A nanobody against bacterial pyridoxal phosphate homeostasis protein

The target was pyridoxal phosphate homeostasis protein, a bacterial protein that binds the active form of vitamin B6. Every structure and every judgement about binding here came from computation, and none was measured.

Target sequence: MNNIAANLEQINNRINNACQKSSRAPETVKLIAVSKIKPAEQIEEAFSAGQERFGESYVQEFRDKQPLVASPVEWHFIGALQSNKVKYLRGKVAMIHSVDRLSLAREISAQWSKIDQVANILLQVNVGDELSKSGCAPDELENLSRSIAPLPNLKICGLMCLPPHSDDPEQVRPYFAQLQRLSQQIKNLQLPNVEMTELSMGMSGDFEVAIEEGATLVRVGTAIFGARIKKA

Starting nanobody: EVQLLESGGGLVQPGGSLRLSCAASGRLPSNTIMAWFRQAPGKERELVSEIASPDDINYADSVKGRFTISRDNSKNTLYLQMNSLKPEDTAVYYCNANTMRNLRNFNYWGQGTLVTVSS

Co-folded model of the target and the binder:
Amino acid sequence: MNNIAANLEQINNRINNACQKSSRAPETVKLIAVSKIKPAEQIEEAFSAGQERFGESYVQEFRDKQPLVASPVEWHFIGALQSNKVKYLRGKVAMIHSVDRLSLAREISAQWSKIDQVANILLQVNVGDELSKSGCAPDELENLSRSIAPLPNLKICGLMCLPPHSDDPEQVRPYFAQLQRLSQQIKNLQLPNVEMTELSMGMSGDFEVAIEEGATLVRVGTAIFGARIKKA
Amino acid sequence: EVQLLESGGGLVQPGGSLRLSCAASGRLPSNTIMAWFRQAPGKERELVSEIASPDDINYADSVKGRFTISRDNSKNTLYLQMNSLKPEDTAVYYCNANTMRNLRNFNYWGQGTLVTVSS
Repeated sequence: MNNIAANLEQINNRINNACQKSSRAPETVKLIAVSKIKPAEQIEEAFSAGQERFGESYVQEFRDKQPLVASPVEWHFIGALQSNKVKYLRGKVAMIHSVDRLSLAREISAQWSKIDQVANILLQVNVGDELSKSGCAPDELENLSRSIAPLPNLKICGLMCLPPHSDDPEQVRPYFAQLQRLSQQIKNLQLPNVEMTELSMGMSGDFEVAIEEGATLVRVGTAIFGARIKKA
Repeated sequence: EVQLLESGGGLVQPGGSLRLSCAASGRLPSNTIMAWFRQAPGKERELVSEIASPDDINYADSVKGRFTISRDNSKNTLYLQMNSLKPEDTAVYYCNANTMRNLRNFNYWGQGTLVTVSS
């Protein structure tokens, strides 16, 4: 019988196996359950099965859904974010993965200053050089990091990428390796408020390869929640 | 831990007014976001208004200009002044407090107070 708890167990086993093969402790990799377009009831079911971290991609959906989730989940925002919608995430999300420009970081800084809290962010890097995708160019990352680092009420915790699609996970390995190298380059700058401890990369089809290349946050959706034809 | 107790509901004629109160017991961080939601029979719970600070208040379009949310931090109490009430405002009204601790998001809810608007 296919259910969310069984799916989570399978995904966590795959994560543990990938960590073992890579000589990494399992606790260095955290699963983010991608919950866009899933009802609050499925989030509660996953939480009851031990899943604590959920990734939302659309601000209006998050606004509508977040109050309906009674369990104390750790919310991550992983989708494209317009500056005028940052206020709706303030104080409700543990991490924003999709910061790719100074103007967005400035708005996050301003909004979190209103509650005297530090926003945890990841910088999104366009590793595939695809003009239609979000993310800063790799060669702009150092300047962006230097510009964001002095902003108050912000902490750069690492990087995120969405590599080009491939049916073969080995074809995307170079992009994950690139993100890891970029992370080390930024870490070596020793900027204030920059820790570079997180690499958000790898999804359902390639997270084992991403783990081998240093991923700390992997984002899995349908493999956890199933197709839309099954309801909790 | 945190408990929210609503009061002030009742029966009122169209065009009338009511003031709802929500007393919080227990400790709320000063930057907690508080809100009023409502749920009419057979409908989903919907946001009516939320307040993060005196300068950061949001209202649903259906209540703008008629309802006023306010918060008294010294009394740990949230208010909703409802004027020009319509039959469509009939619902159970719920107090909500939302806070984040240790990266986890907590939602606290009251038991609700019934508002009935009928002629």

The site ran from a helix carrying Gln66 and Pro67, through a loop containing Pro72 and Val73, into a strand at Glu74 and Trp75. It also took in Glu52 and the loop from Arg90 to Ala94. Numbering is sequential along each chain, with no antibody scheme applied.

In the starting model, the nanobody's CDR3 made most of the contacts. Its framework residues Phe37 and Trp109 rested against target Pro67, and Asp56 in CDR2 paired with target Arg90.

1. Under I33E and R104I, predicted affinity went down. In CDR1, Ile33 had only grazed target Arg90 and Lys92, whereas glutamate formed salt bridges with both. In CDR3, Arg104 had lain against target Pro72 and paired with Glu52; isoleucine kept Pro72 but exchanged Glu52 for packing against Glu74. Binder Trp109 also gained a hydrogen bond to the backbone of target Pro67. The new bonds apparently did not cover the cost, though neither swap could be blamed alone.

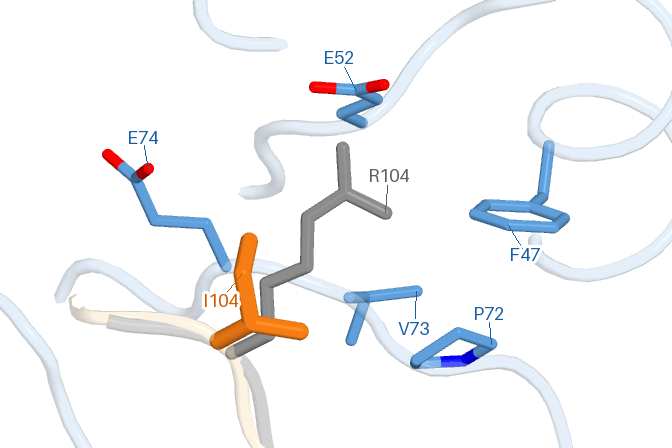
R104I near target Glu52, Pro72 and Glu74, with the old side chain gray, the new one orange and target residues blue. Dashes in these pictures mark polar contacts in a single prediction; the text goes by what most predictions agree on, which may be fewer bonds.

2. L103W with R104S was flagged for a large predicted loss of affinity. These CDR3 neighbours had covered target Glu74 and Ala94 with the leucine, and Glu52 and Pro72 with the arginine. The variant could not be placed reliably, so crowding by tryptophan and lost contact from serine were only guesses.

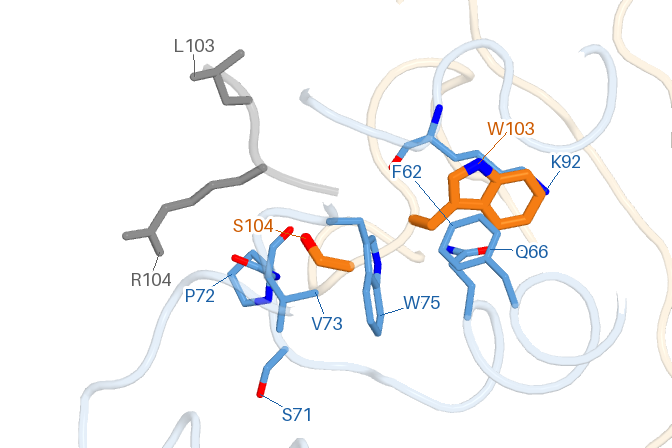
L103W and R104S laid onto the parent's pose, near target Gln66, Pro72, Val73 and Trp75.

3. Introducing N105S left predicted binding essentially intact. Asn105 in CDR3 had hydrogen-bonded to target Gln66, paired backbone to backbone with Val73 and leaned on Trp75. Serine kept both bonds and gave up Trp75, while binder Trp109 again bonded to the target Pro67 backbone. The Trp75 contact therefore looked dispensable, but the swap was not kept.

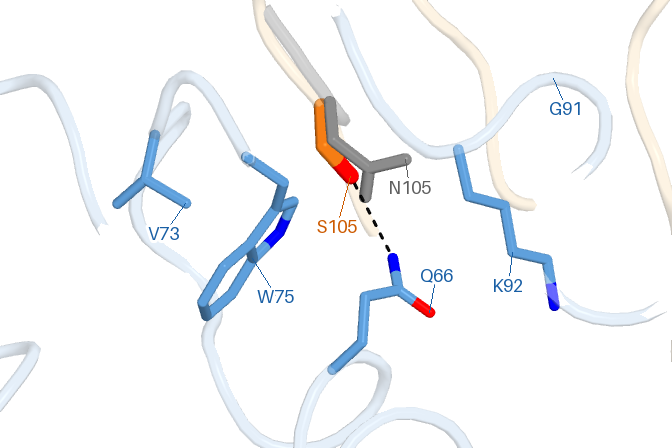
N105S beside target Gln66, Val73 and Trp75.

4. Introduced into the parent sequence, N105K produced a loss in modelled binding. Lysine preserved the backbone bond to target Val73 and lay against Gln66, Trp75 and Lys92, but no longer hydrogen-bonded to Gln66. Binder Arg104 added contact with target Val73. A long, positive side chain may have been unwelcome so close to the target's own lysine.

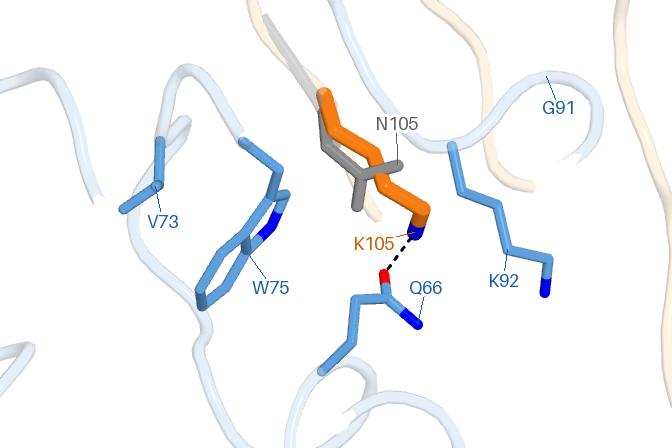
N105K among target Gln66, Val73, Trp75 and Lys92.

5. Under N31Y and N98S, predicted affinity fell sharply. Asn31 in CDR1 had only brushed target Gln117, and Asn98 in CDR3 had been just within reach of target Gln66 and Lys92. No trustworthy arrangement emerged for the variant, and those faint contacts did not explain so large a loss.

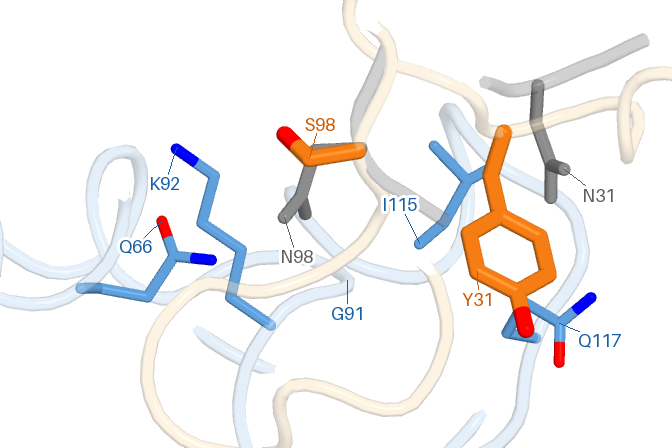
N31Y and N98S laid onto the parent's pose, near target Gln66, Lys92, Ile115 and Gln117.

6. N31L registered as making little difference to computed affinity. Leucine settled against target Ile115 and Gln117, where asparagine had hardly made contact, and binder Trp109 bonded to the target Pro67 backbone. Extra nonpolar contact here seemed to earn little, and the parent sequence stayed as it was.

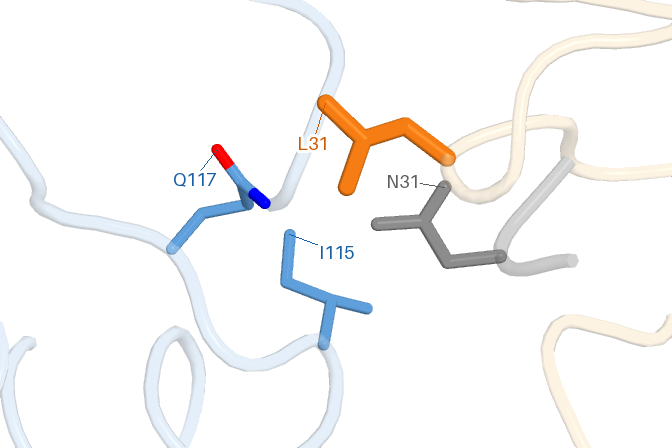
N31L beside target Ile115 and Gln117.

7. Introducing M100K and N107W greatly lowered predicted binding. In CDR3, Met100 had rested on target Lys92 and Val93, and Asn107 had hydrogen-bonded to the target backbone at Gln66 and Val69. The variant's placement was too uncertain to read. A positive charge beside target Lys92 or a bulky ring against the backbone could each have been responsible.

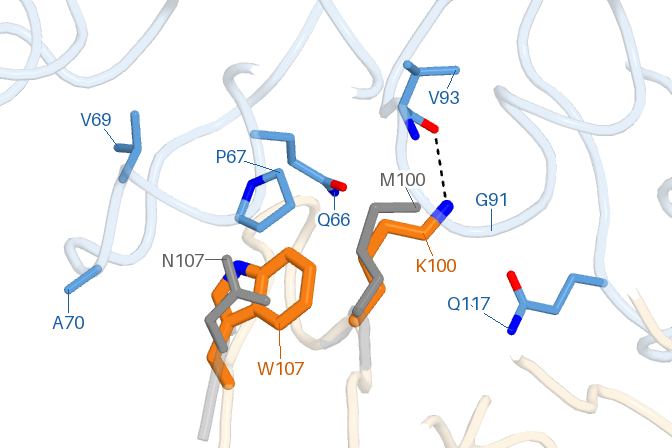
M100K and N107W with target Gln66, Pro67, Val69, Gly91 and Val93.

8. Placed in the parent sequence, N105V produced no net change in predicted binding and was not adopted. Valine kept the backbone bond to target Val73 and touched Trp75 and Lys92, while binder Arg104 also reached Val73. The hydrogen bond to target Gln66 disappeared without evident penalty, suggesting that lysine's trouble in trial 4 had been its charge or length.

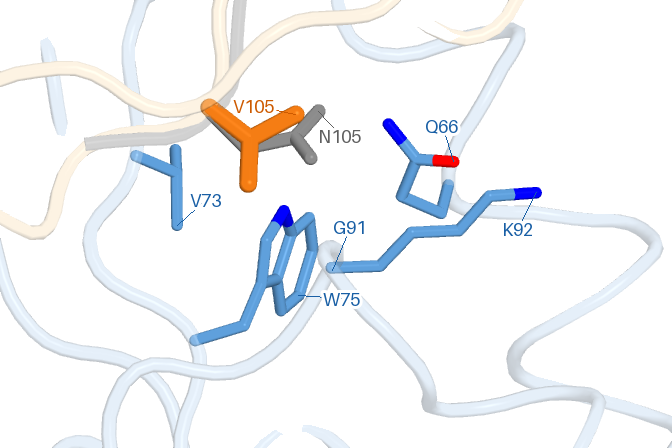
N105V among target Gln66, Val73, Trp75 and Lys92.

9. Under E50Y, modelled affinity went down. Glu50 in CDR2 had sat at the edge of contact with target Lys92, and tyrosine merely skimmed Arg63 and Tyr88. Binder Asn105 gained a hydrogen bond to the target Lys92 backbone. The swap plausibly removed a useful negative charge near a basic surface without giving the ring much to rest on.

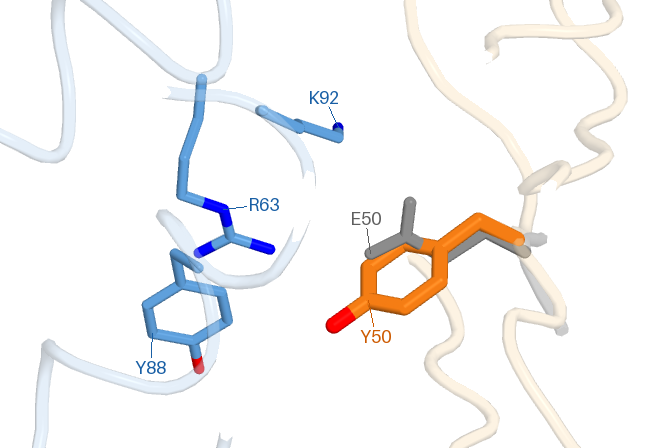
E50Y near target Arg63, Tyr88 and Lys92.

10. N105S with N107Q came out roughly neutral for predicted affinity, and neither was kept. Serine behaved as in trial 3. Glutamine preserved the hydrogen bonds to the target backbone at Gln66 and Val69 and added contact with Pro67, so the longer amide seemed to fit without offering an advantage.

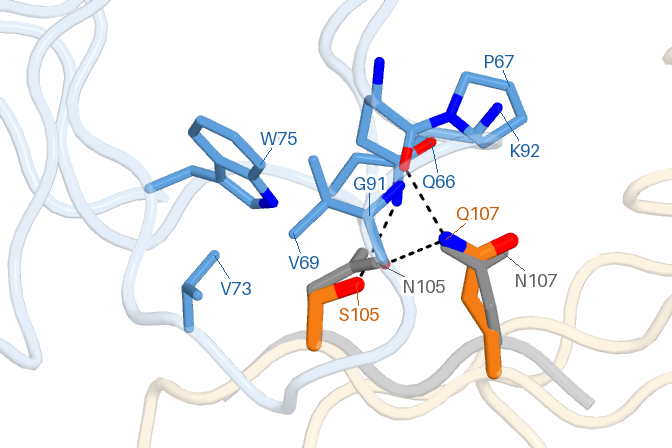
N105S and N107Q with target Gln66, Pro67, Val69 and Val73.

11. Introducing A52V and N58D, both in CDR2, raised predicted binding. Asn58 had lacked a consistent partner, whereas aspartate formed a salt bridge with target Arg63. Val52 only grazed target Arg90, as alanine had, and now Ile115 too. Binder Asn98 also came to rest against target Lys92. The new charge pair was the likelier explanation, but the swaps were not separated. Both entered the parent sequence.

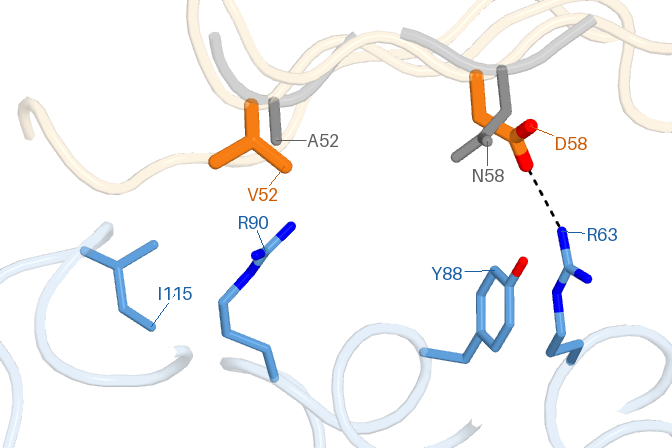
A52V and N58D near target Arg63, Tyr88, Arg90 and Ile115.

12. Introduced into the new parent sequence, N107T produced no net change in computed binding. Threonine kept a hydrogen bond to target Gln66 but lost asparagine's bonds to the backbone of Gln66 and Val69. Elsewhere, binder Asp56 gained a salt bridge with target Lys114, and binder Met100 lost touch with target Ala94. The bonds to the backbone thus appeared replaceable, though the swap was not retained.

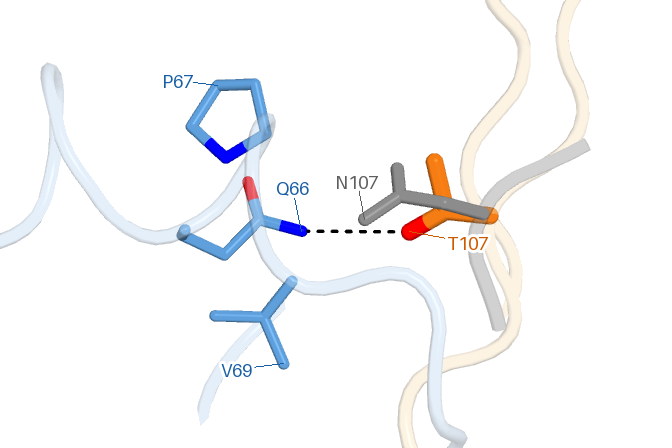
N107T beside target Gln66, Pro67 and Val69.

13. Under R104F, predicted affinity held steady. Phenylalanine gave up the salt bridge to target Glu52 but spread across Glu52, Pro72, Val73 and Glu74, while binder Met100 slipped off target Val93. Broad packing apparently could stand in for the charge pair, which the smaller isoleucine of trial 1 may not have managed. Arginine stayed in the parent sequence.

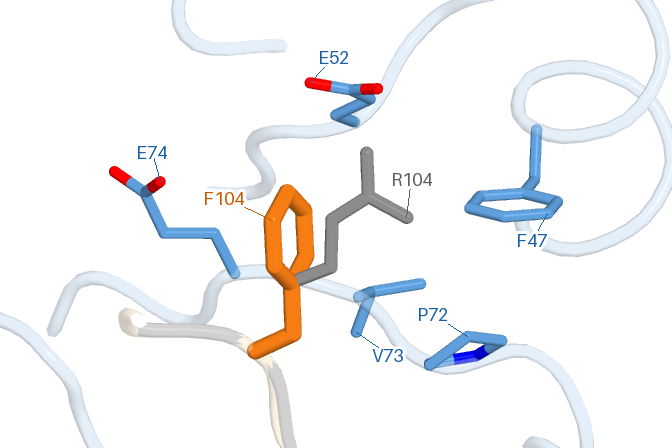
R104F with target Glu52, Pro72, Val73 and Glu74.

14. M100L was marked as making little difference to predicted affinity and was set aside. Methionine had stretched over target Lys92, Val93 and Ala94, whereas the branched leucine met Gly91 instead. This loop seemed to accept either nonpolar side chain without demanding one exact fit.

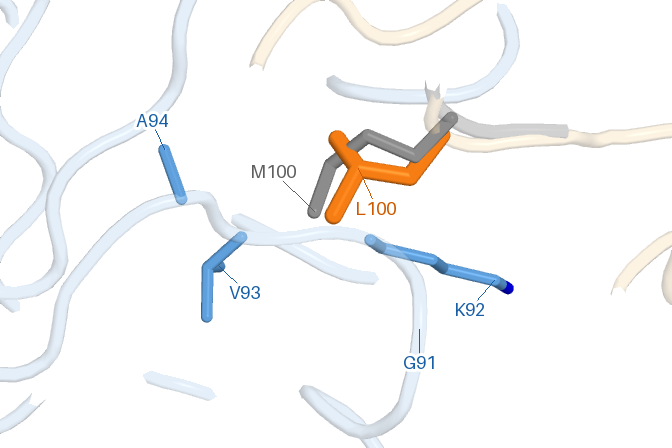
M100L beside the target loop from Gly91 to Ala94.

15. Introducing N107L raised modelled binding, and the swap joined the parent sequence. Leucine replaced asparagine's hydrogen bonds with packing against target Gln66 and Pro67. Binder Asn98 gained hydrogen bonds to target Gln66 and the Gly91 backbone, and binder Asp56 paired with target Lys114. Binder Asn31 and Met100 lost contact with target Gln117 and Val93, respectively. A nonpolar side chain probably suited the proline ring, although the adjustments elsewhere may have contributed.

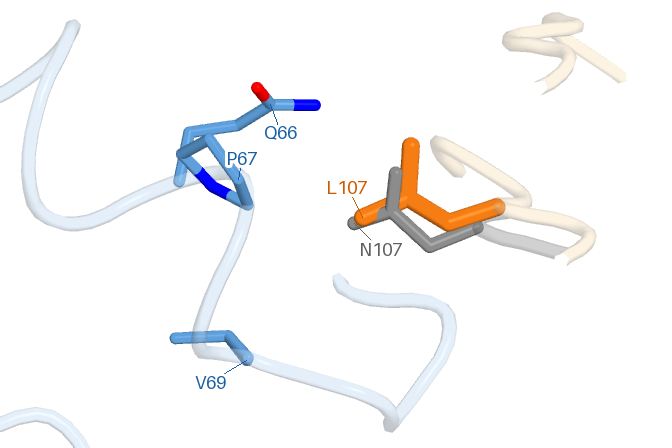
N107L beside target Gln66, Pro67 and Val69.

16. Added to that parent sequence, D56Y and N98D produced a loss in predicted binding. Tyr56 leaned on target Lys114 but surrendered aspartate's salt bridges to Arg90 and Lys114. Asp98 kept the bond to target Gln66, lost the one to Gly91 and paired with Lys92. Binder Glu50 and Asp58 lost their bridges to target Lys92 and Arg63, and binder Met100 shifted from target Gly91 to Val93. Disruption of the charge network was the likely cause, though each swap's share remained unknown. Neither was kept.

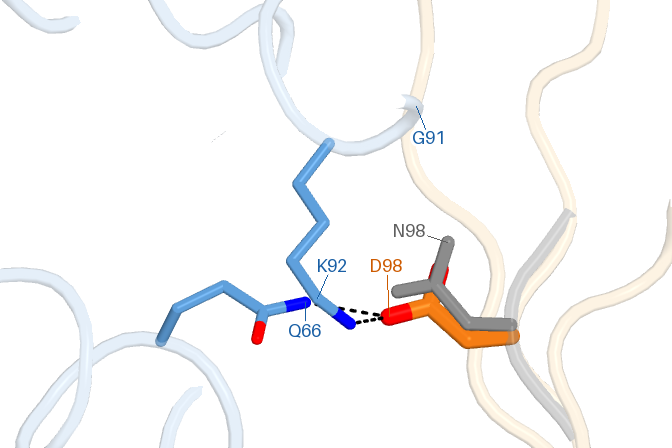
N98D near target Gln66, Gly91 and Lys92.

The best design was that of trial 15, carrying A52V, N58D and N107L. It was predicted to bind far better than the starting nanobody, and its interface was modelled with confidence.

Final sequence: EVQLLESGGGLVQPGGSLRLSCAASGRLPSNTIMAWFRQAPGKERELVSEIVSPDDIDYADSVKGRFTISRDNSKNTLYLQMNSLKPEDTAVYYCNANTMRNLRNFLYWGQGTLVTVSS

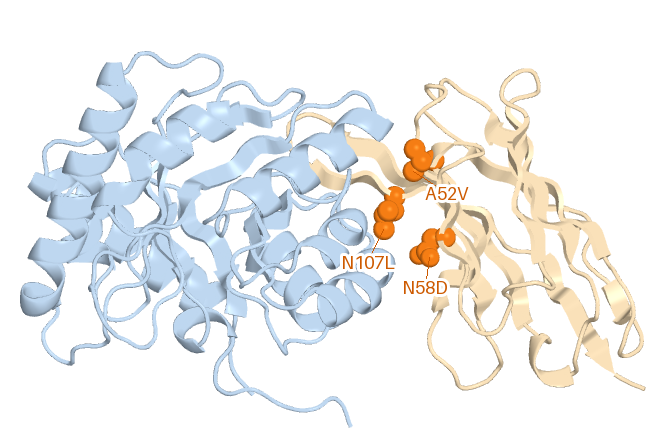
The whole final complex, with the target pale blue, the binder pale orange and the side chains from A52V, N58D and N107L as orange spheres.

The predictions favored an acidic CDR2 facing the target's basic residues: binder Glu50 with Lys92, Asp56 with Arg90 and Lys114, and Asp58 with Arg63. They also favored nonpolar cover for target Pro67, supplied by binder Phe37, Trp109 and Leu107. In CDR3, Asn98 bonded to target Gln66 and Gly91, Leu103 covered Glu74 and Ala94, and Phe106 met Pro72. Binder position 100 accepted methionine or leucine, and 104 accepted arginine or phenylalanine. Position 105, paired through its backbone with target Val73, accepted compact, uncharged asparagine, serine or valine.

The models argued against lysine at binder position 105 and tyrosine at 50. The pairs I33E with R104I and D56Y with N98D also fared worse, despite making new salt bridges. The largest predicted losses each combined a bulky aromatic at 31, 103 or 107 with a second swap in CDR3, so those combinations were the ones most worth avoiding, with no single residue shown to be at fault.